# Side-chain changes in a minibinder against an aminoglycoside acetyltransferase

The target was aminoglycoside N(6')-acetyltransferase type 1, a bacterial enzyme that inactivates aminoglycoside antibiotics by acetylating them.

Target sequence: MAHAVRRCEVADIAEWACLRHALWPDGSVEEHATEIAAALPGAWLRGYLALSGEGEAIGFAEISIRRYANGSTQSPVPFLEGIWVSAEYRRHGIGLLLVERISADCAEEGFVELCSDAEIDNLVSHHAHQSWGFAETERVVYFRKPL

Starting sequence of the 80-residue minibinder: MGKVEREGNTYTAVADGKNLVGNLKDDGSVEITVVDKEGSTLIVLYRRMSVEILEVKDLDKKETATFIFNAMALYAKIAQ

Structure prediction before any mutation:
């Protein structure tokens, strides 16, 4: 079965919001959908769906256009915010298909790099990023002081 | 969302006890009105790549998000 990747449109927002909420469960799915709808005309938040031959979502990725990212060489820079592949379809190259389509779209707009991050001890994600063509740039420690 | 009914360019449905009416315009945009039993109202205009809120009546922020989400479901049916 041929798999396809396409950029999300308004008609996809409900499904995008559900997938987004599964990745980042803050707030409600409805609040996520409202945020996506507000961001869509300016194109600084973008979703991508990987679809099976039957039209089912088997993968999802979200990018934003960030003013700054650690390790970037230019600003603004597209940033891979999250990526999900259905457990049934893992190791079938779906993640690479998503990243390749994002990369092609971003390159067509004149961007020269795509940035991302992962938890420092998430070795699965590190290997996945390497397989998608990312190279590690830096590791950072975050601090917080409650007020 | 219940069954979507169509008559011409007008689509109707019920979702979560709310009445939804979508009017498909010649340019492909869809204006959707959502009204609950108390008369609280949202009117939104959906396009392929934009969502525009036209009217909000007697809804707080959380309720507005719910009404928008109900309307998105109808739009997705009309657009497909």
């Amino acid at each position: 079965m041929a798999h396809a990747v396409r950029r999300c449109e308004v008609a996809d927002i409900a499904e995008w919001a559900c997938l987004r909420h599964a990745l980042w469960p803050d707030g409600s799915v409805e609040e996520h959908a409202t945020e996506i709808a507000a961001a869509l005309p300016g194109a600084w938040l973008r979703g991508y769906l990987a679809l099976s031959g039957e039209g089912e979502a088997i993968g999802f990725a979200e990018i934003s256009i960030r003013r700054y990212a650690n390790g970037s060489t230019q600003s603004p820079v597209p940033f891979l915010e999250g990526i999900w592949v259905s457990a049934e379809y893992r190791r079938h190259g779906i993640g690479l298909l998503l990243v390749e389509r994002i990369s092609a779209d971003c390159a067509e707009e004149g961007f020269v790099e795509l940035c991302s991050d992962a938890e420092i001890d998430n070795l699965v994600s590190h290997h996945a990023h390497q397989s998608w063509g990312f190279a590690e740039t830096e590791r950072v420690v975050y601090f917080r002081k409650p007020l | 969302m219940g069954k979507v009914e169509r008559e011409g360019n007008t689509y109707t449905a019920v979702a979560d006890g709310k009445n939804l009416v979508g009017n498909l315009k010649d340019d492909g945009s869809v204006e959707i009105t959502v009204v609950d039993k108390e008369g609280s109202t949202l009117i939104v205009l959906y396009r392929r790549m934009s969502v525009e809120i036209l009217e909000v009546k007697d809804l707080d922020k959380k309720e507005t998000a719910t009404f928008i989400f109900n309307a998105m479901a109808l739009y997705a049916k009309i657009a497909q």

The site lay near the target's amino terminus. It ran from R7 on a strand, through the loop residues C8 and E9, to a helical stretch bearing V10, A11, I13, A14 and A17. The helical residues V29, E30, A33, T34, A37, L40 and P41 completed a surface that mixed nonpolar side chains with a few polar and charged ones.

All structures and outcomes described here were predicted by computation, and none was checked by experiment. Each variant was made from, and compared with, the best sequence up to that point, called the working design.

## 1. R48->H

The R48->H variant was compared with the working design, and its predicted binding was worse. From a binder loop, R48 had rested against target E9 and formed a salt bridge with it, while its backbone hydrogen-bonded to that of target V10. The histidine variant could not be placed reliably on the target. Histidine is shorter and mostly uncharged, so loss of the salt bridge was a likely cause. R48 was kept.

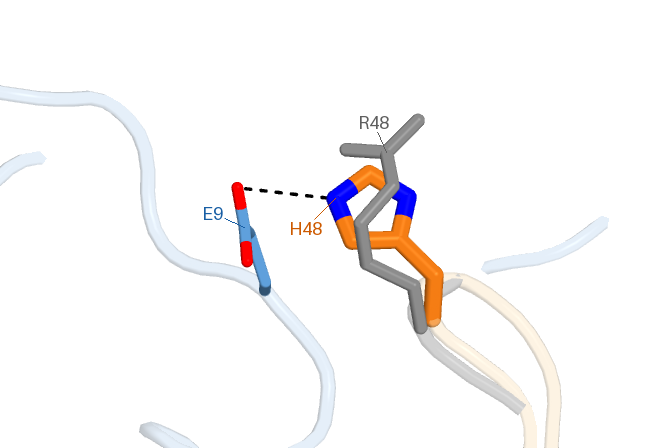
R48->H beside target E9, with the old side chain in gray, the new one in orange and the target residue in blue. The close-ups each come from a single predicted structure, whose polar contacts are dashed; some don't hold up in repeat predictions, and the text doesn't count them.

## 2. F69->N

With F69->N, the binder's predicted hold on the target loosened greatly. F69, on the binder's helix, had lain against target A14, V29, E30 and A33, spanning both helical parts of the site. No dependable binding arrangement emerged with asparagine, whose small polar amide probably could not replace the ring's broad nonpolar face. The change was dropped.

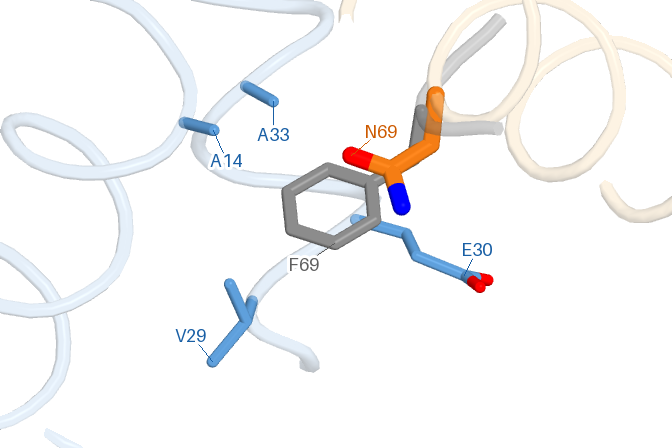
F69->N with target residues A14, V29, E30 and A33.

## 3. M49->I

With M49->I in place, the binder was predicted to fall far short of the working design. The loop residue M49 had made contact with target E9 and L40, whereas the variant's position on the target was uncertain. Isoleucine is shorter and less flexible than methionine and may have fitted poorly here, although the contacts did not establish a cause. Methionine stayed.

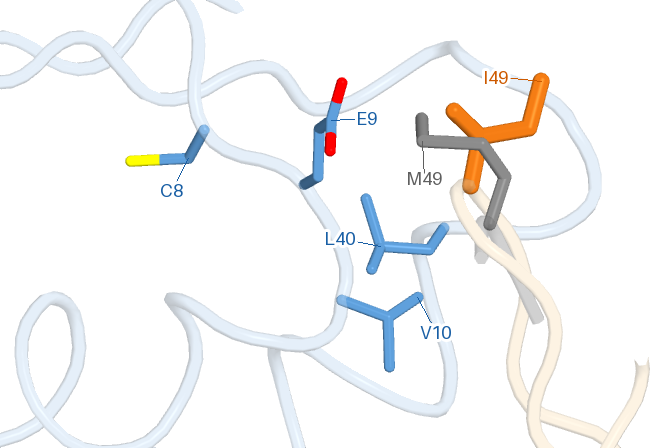
M49->I near target C8, E9, V10 and L40.

## 4. Y75->S

The sequence containing Y75->S was predicted to bind the target much more loosely. Y75 had extended from the binder's helix to cover target V10 and A11. With serine, the complex could not be modelled with confidence. Serine retains a hydroxyl but lacks the ring, which suggested that tyrosine's reach and bulk were what counted. Y75 was retained.

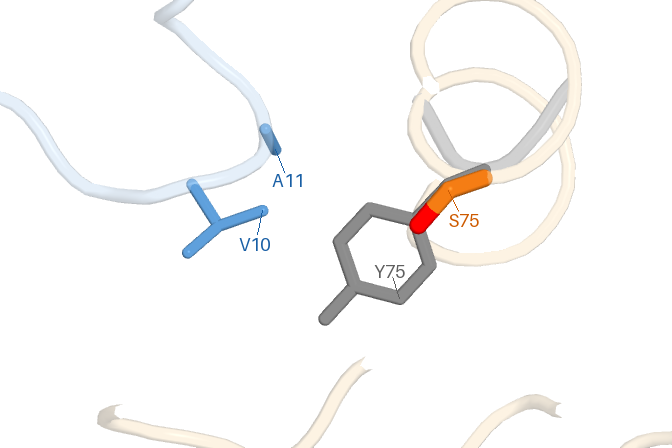
Y75->S with target V10 and A11, the variant overlaid on the earlier design's pose.

## 5. V51->A

Set against the working design, the V51->A variant had far worse predicted binding. V51, on the binder's sixth strand, had nestled against target V10 and A37, and the alanine variant found no clear seat on the target. Trimming valine to a methyl group probably left a gap between these nonpolar surfaces. The working design remained as it was.

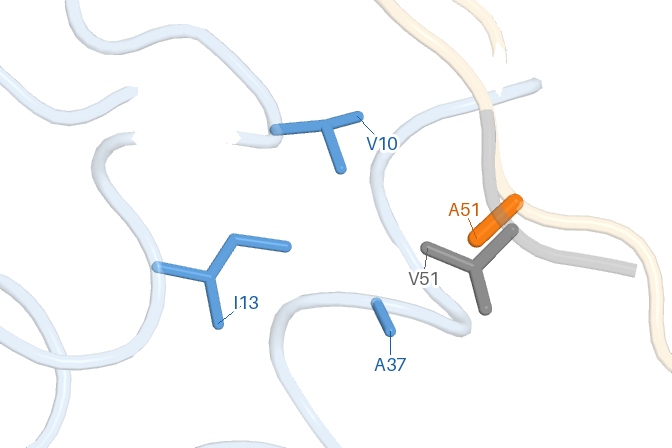
V51->A among target V10, I13 and A37.

## 6. F69->I

With F69->I, the modelled grip on the target weakened sharply. The ring's contacts with target A14, V29, E30 and A33 gave way to an uncertain placement of the binder. Since both isoleucine and asparagine fared badly, nonpolar character alone seemed insufficient, and the size or flatness of phenylalanine probably mattered too. F69 was again kept.

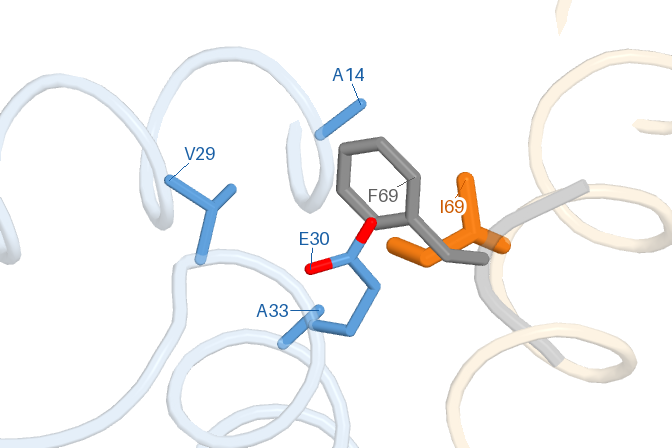
F69->I alongside target A14, V29, E30 and A33.

## 7. I68->E

Carrying I68->E, the binder was predicted to underperform the working design by a wide margin. I68, on the binder's helix, had only grazed target T34, yet glutamate left the complex without a reliable structure. That faint contact hardly explained so large a loss. One possibility was the cost of partly burying a negative charge against a target helix that already carried acidic residues. The change was discarded.

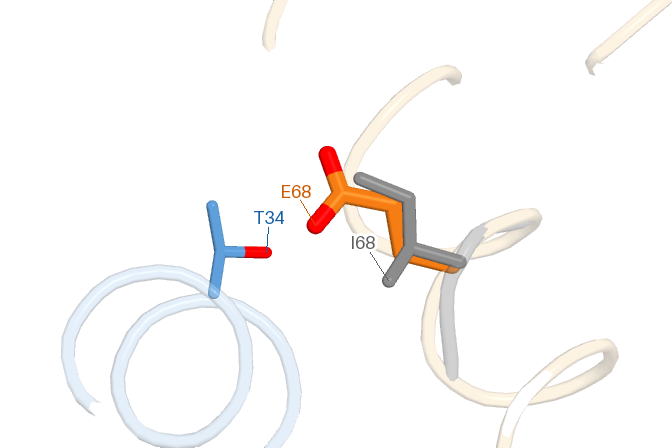
I68->E and target T34, with the variant superimposed on the earlier design's pose.

## 8. I68->L

The sequence containing I68->L was computed to bind the target much more tightly. Where isoleucine had merely brushed target T34, leucine settled against it. The two side chains are isomers, but leucine branches one carbon farther from the backbone, which may have brought its methyl groups within better reach of the threonine. Leucine also tends to suit helices better. This variant became the working design.

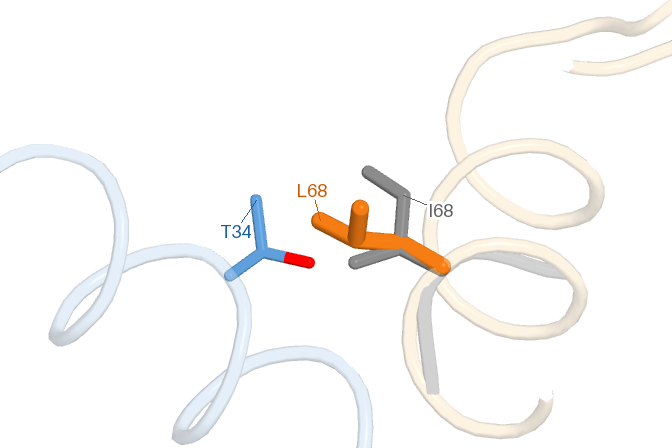
I68->L next to target T34.

## 9. L68->F

The L68->F variant was weighed against the new working design, and its predicted binding was far worse. Phenylalanine preserved the contact with target T34 and also reached target A37, but binder V51 lost its own contact with A37. The larger ring appeared to crowd out a neighbour, so that a contact gained at one position cost one at another. L68 was carried forward.

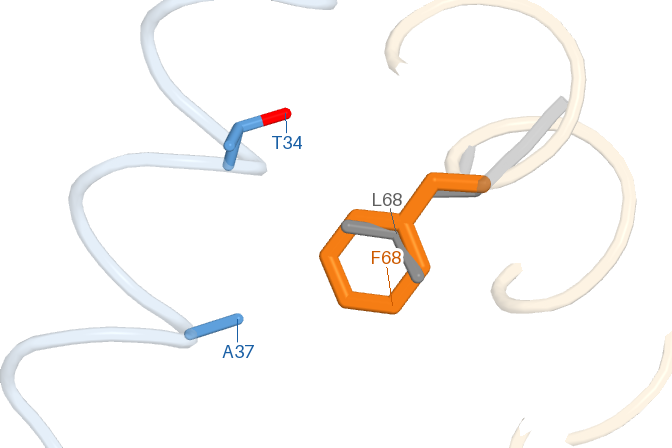
L68->F with target T34 and A37.

## 10. M72->L

With M72->L, the binder's predicted hold on the target tightened. Methionine at this helix position had touched target I13 and A33, whereas leucine lay against I13 alone, so the contacts did not account for the gain. Leucine has fewer rotatable bonds and may have given up less freedom on binding. The change joined L68 in the working design.

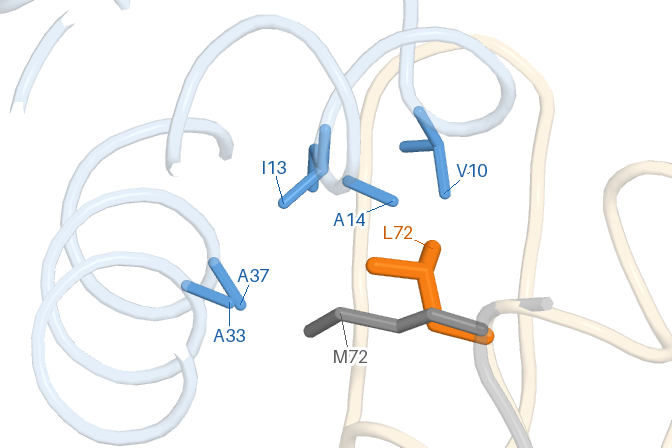
M72->L amid target V10, I13, A14, A33 and A37.

## 11. V51->I

With V51->I in place, the binder was expected to perform far below the working design. Isoleucine met target V10 and A37 just as valine had, and the unchanged partners offered no explanation. Taken with the alanine result, the loss suggested a closely fitted space on this strand, with little room for even one more carbon. Valine was retained.

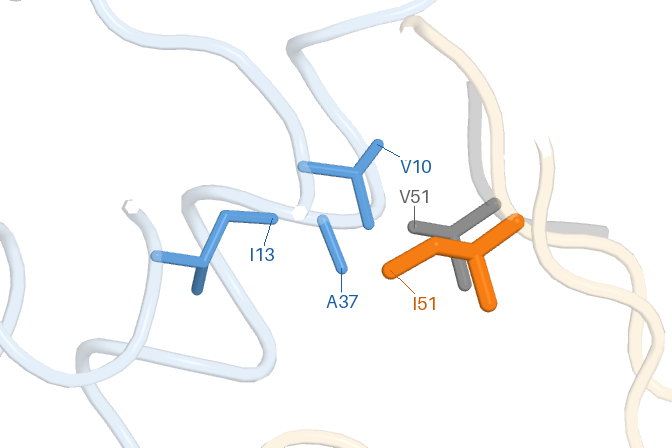
V51->I beside target V10, I13 and A37.

## 12. E7->K

The sequence containing E7->K was predicted to bind about as tightly as the working design. Position 7 lay on the binder's first strand, where neither glutamate nor lysine made lasting contact with the target. The charge reversal presumably mattered little because it fell outside the interface. It was not adopted.

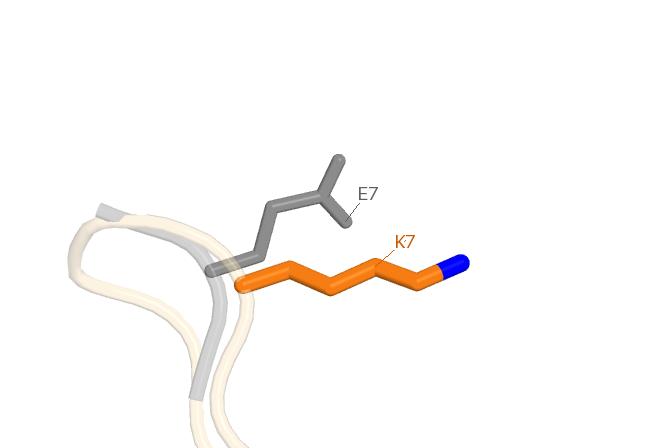
E7->K on the binder, with no target residue near enough to be drawn.

## 13. Y46->L

The Y46->L variant was compared with the working design, and its computed binding was better. Tyrosine, on the binder's fifth strand, had pressed against target V10, while leucine only skimmed it. The reduced contact did not explain the improvement, though a smaller side chain may have let its neighbours settle more comfortably around V10. L46 was carried forward with L68 and L72.

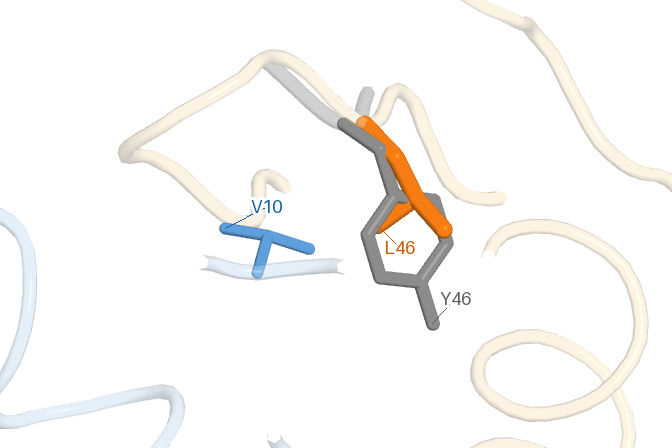
Y46->L near target V10.

## 14. R48->F

With R48->F, the modelled hold on the target slackened greatly. Arginine had supplied packing and a salt bridge at target E9, along with the backbone hydrogen bond to target V10. The phenylalanine variant yielded no trustworthy arrangement. As with histidine, a ring seemed a poor substitute for a long, positively charged side chain facing a glutamate. R48 stayed.

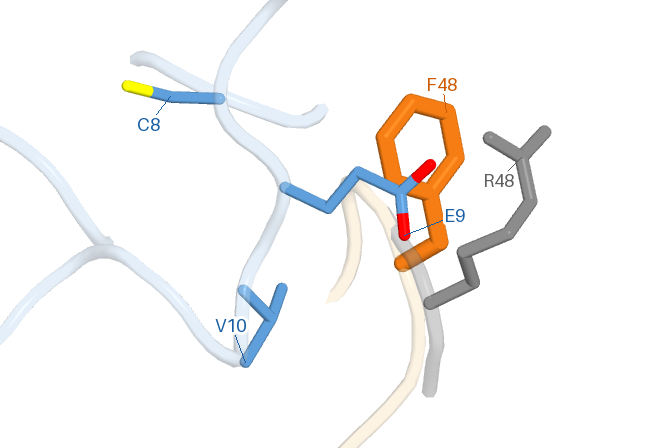
R48->F with target C8, E9 and V10, the variant placed onto the earlier design's pose.

## 15. M49->V

With M49->V in place, the binder roughly matched the working design in predicted binding. Methionine's packing against target E9 and L40 was replaced by glancing contacts with target V10, L40 and P41. Valine, like isoleucine, is short and branches next to the backbone, so those features alone could not explain the earlier loss with M49->I. The two changes were also made in different working designs, which prevented a clean comparison. M49 was kept.

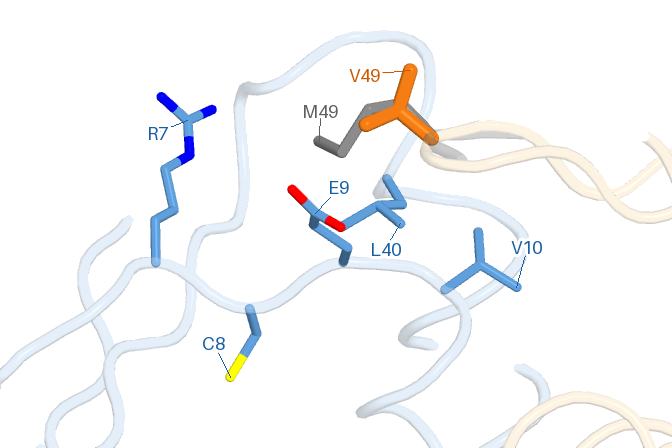
M49->V among target R7, C8, E9, V10 and L40.

## 16. L72->K

The sequence containing L72->K was predicted to bind far more loosely. Leucine had rested on target I13, and with lysine the binder could no longer be positioned with any certainty. Methionine and leucine had both offered a nonpolar partner for I13, whereas lysine probably brought a charge into surroundings that could not stabilize it. L72 remained.

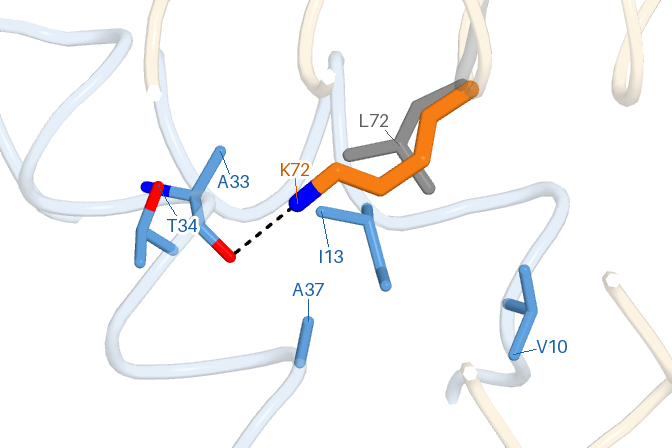
L72->K with target V10, I13, A33, T34 and A37, the variant overlaid on the earlier design's pose.

## The final design

The best design overall combined Y46->L, I68->L and M72->L.

Final sequence: MGKVEREGNTYTAVADGKNLVGNLKDDGSVEITVVDKEGSTLIVLLRRMSVEILEVKDLDKKETATFLFNALALYAKIAQ

Its predicted binding was far better than that of the starting design, and its interface was modelled with confidence. Binder residues R48 to V51 engaged target E9, V10, A37, L40 and P41, with S50 lying against the proline. On the binder's helix, A65 met target E30, while F69, L72 and Y75 covered the adjoining, largely nonpolar surface. Neither L46 nor L68 was among the firm contacts of this final model, despite the predicted gain each had brought.

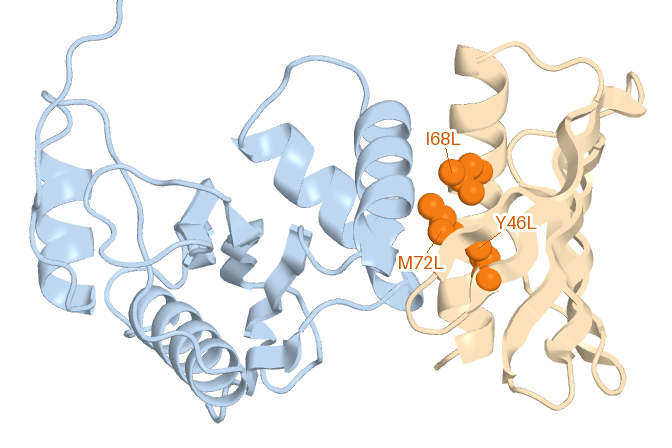
The whole final complex, with the target in pale blue, the binder in pale orange and the side chains that differ from the start as orange spheres.

## What the target wants from a binder

The predictions favored a closely fitted nonpolar face, supported by arginine at binder position 48 to pair with target E9. They favored aromatic rings on the binder's helix, with phenylalanine at 69 over target A14, V29, E30 and A33, and tyrosine at 75 over target V10 and A11. At binder position 51, valine suited target V10 and A37 better than either a smaller or a larger side chain.

Leucine was the preferred residue among those tried at binder positions 46, 68 and 72, near target V10, T34 and I13 respectively. Position 49 accepted methionine or, in the final background, valine, although isoleucine had fared badly in the starting design.

The changes to avoid, according to the predictions, were replacing R48 with histidine or phenylalanine, removing the rings at 69 or 75, resizing V51, putting a bulky ring at 68, and introducing charge such as glutamate at 68 or lysine at 72.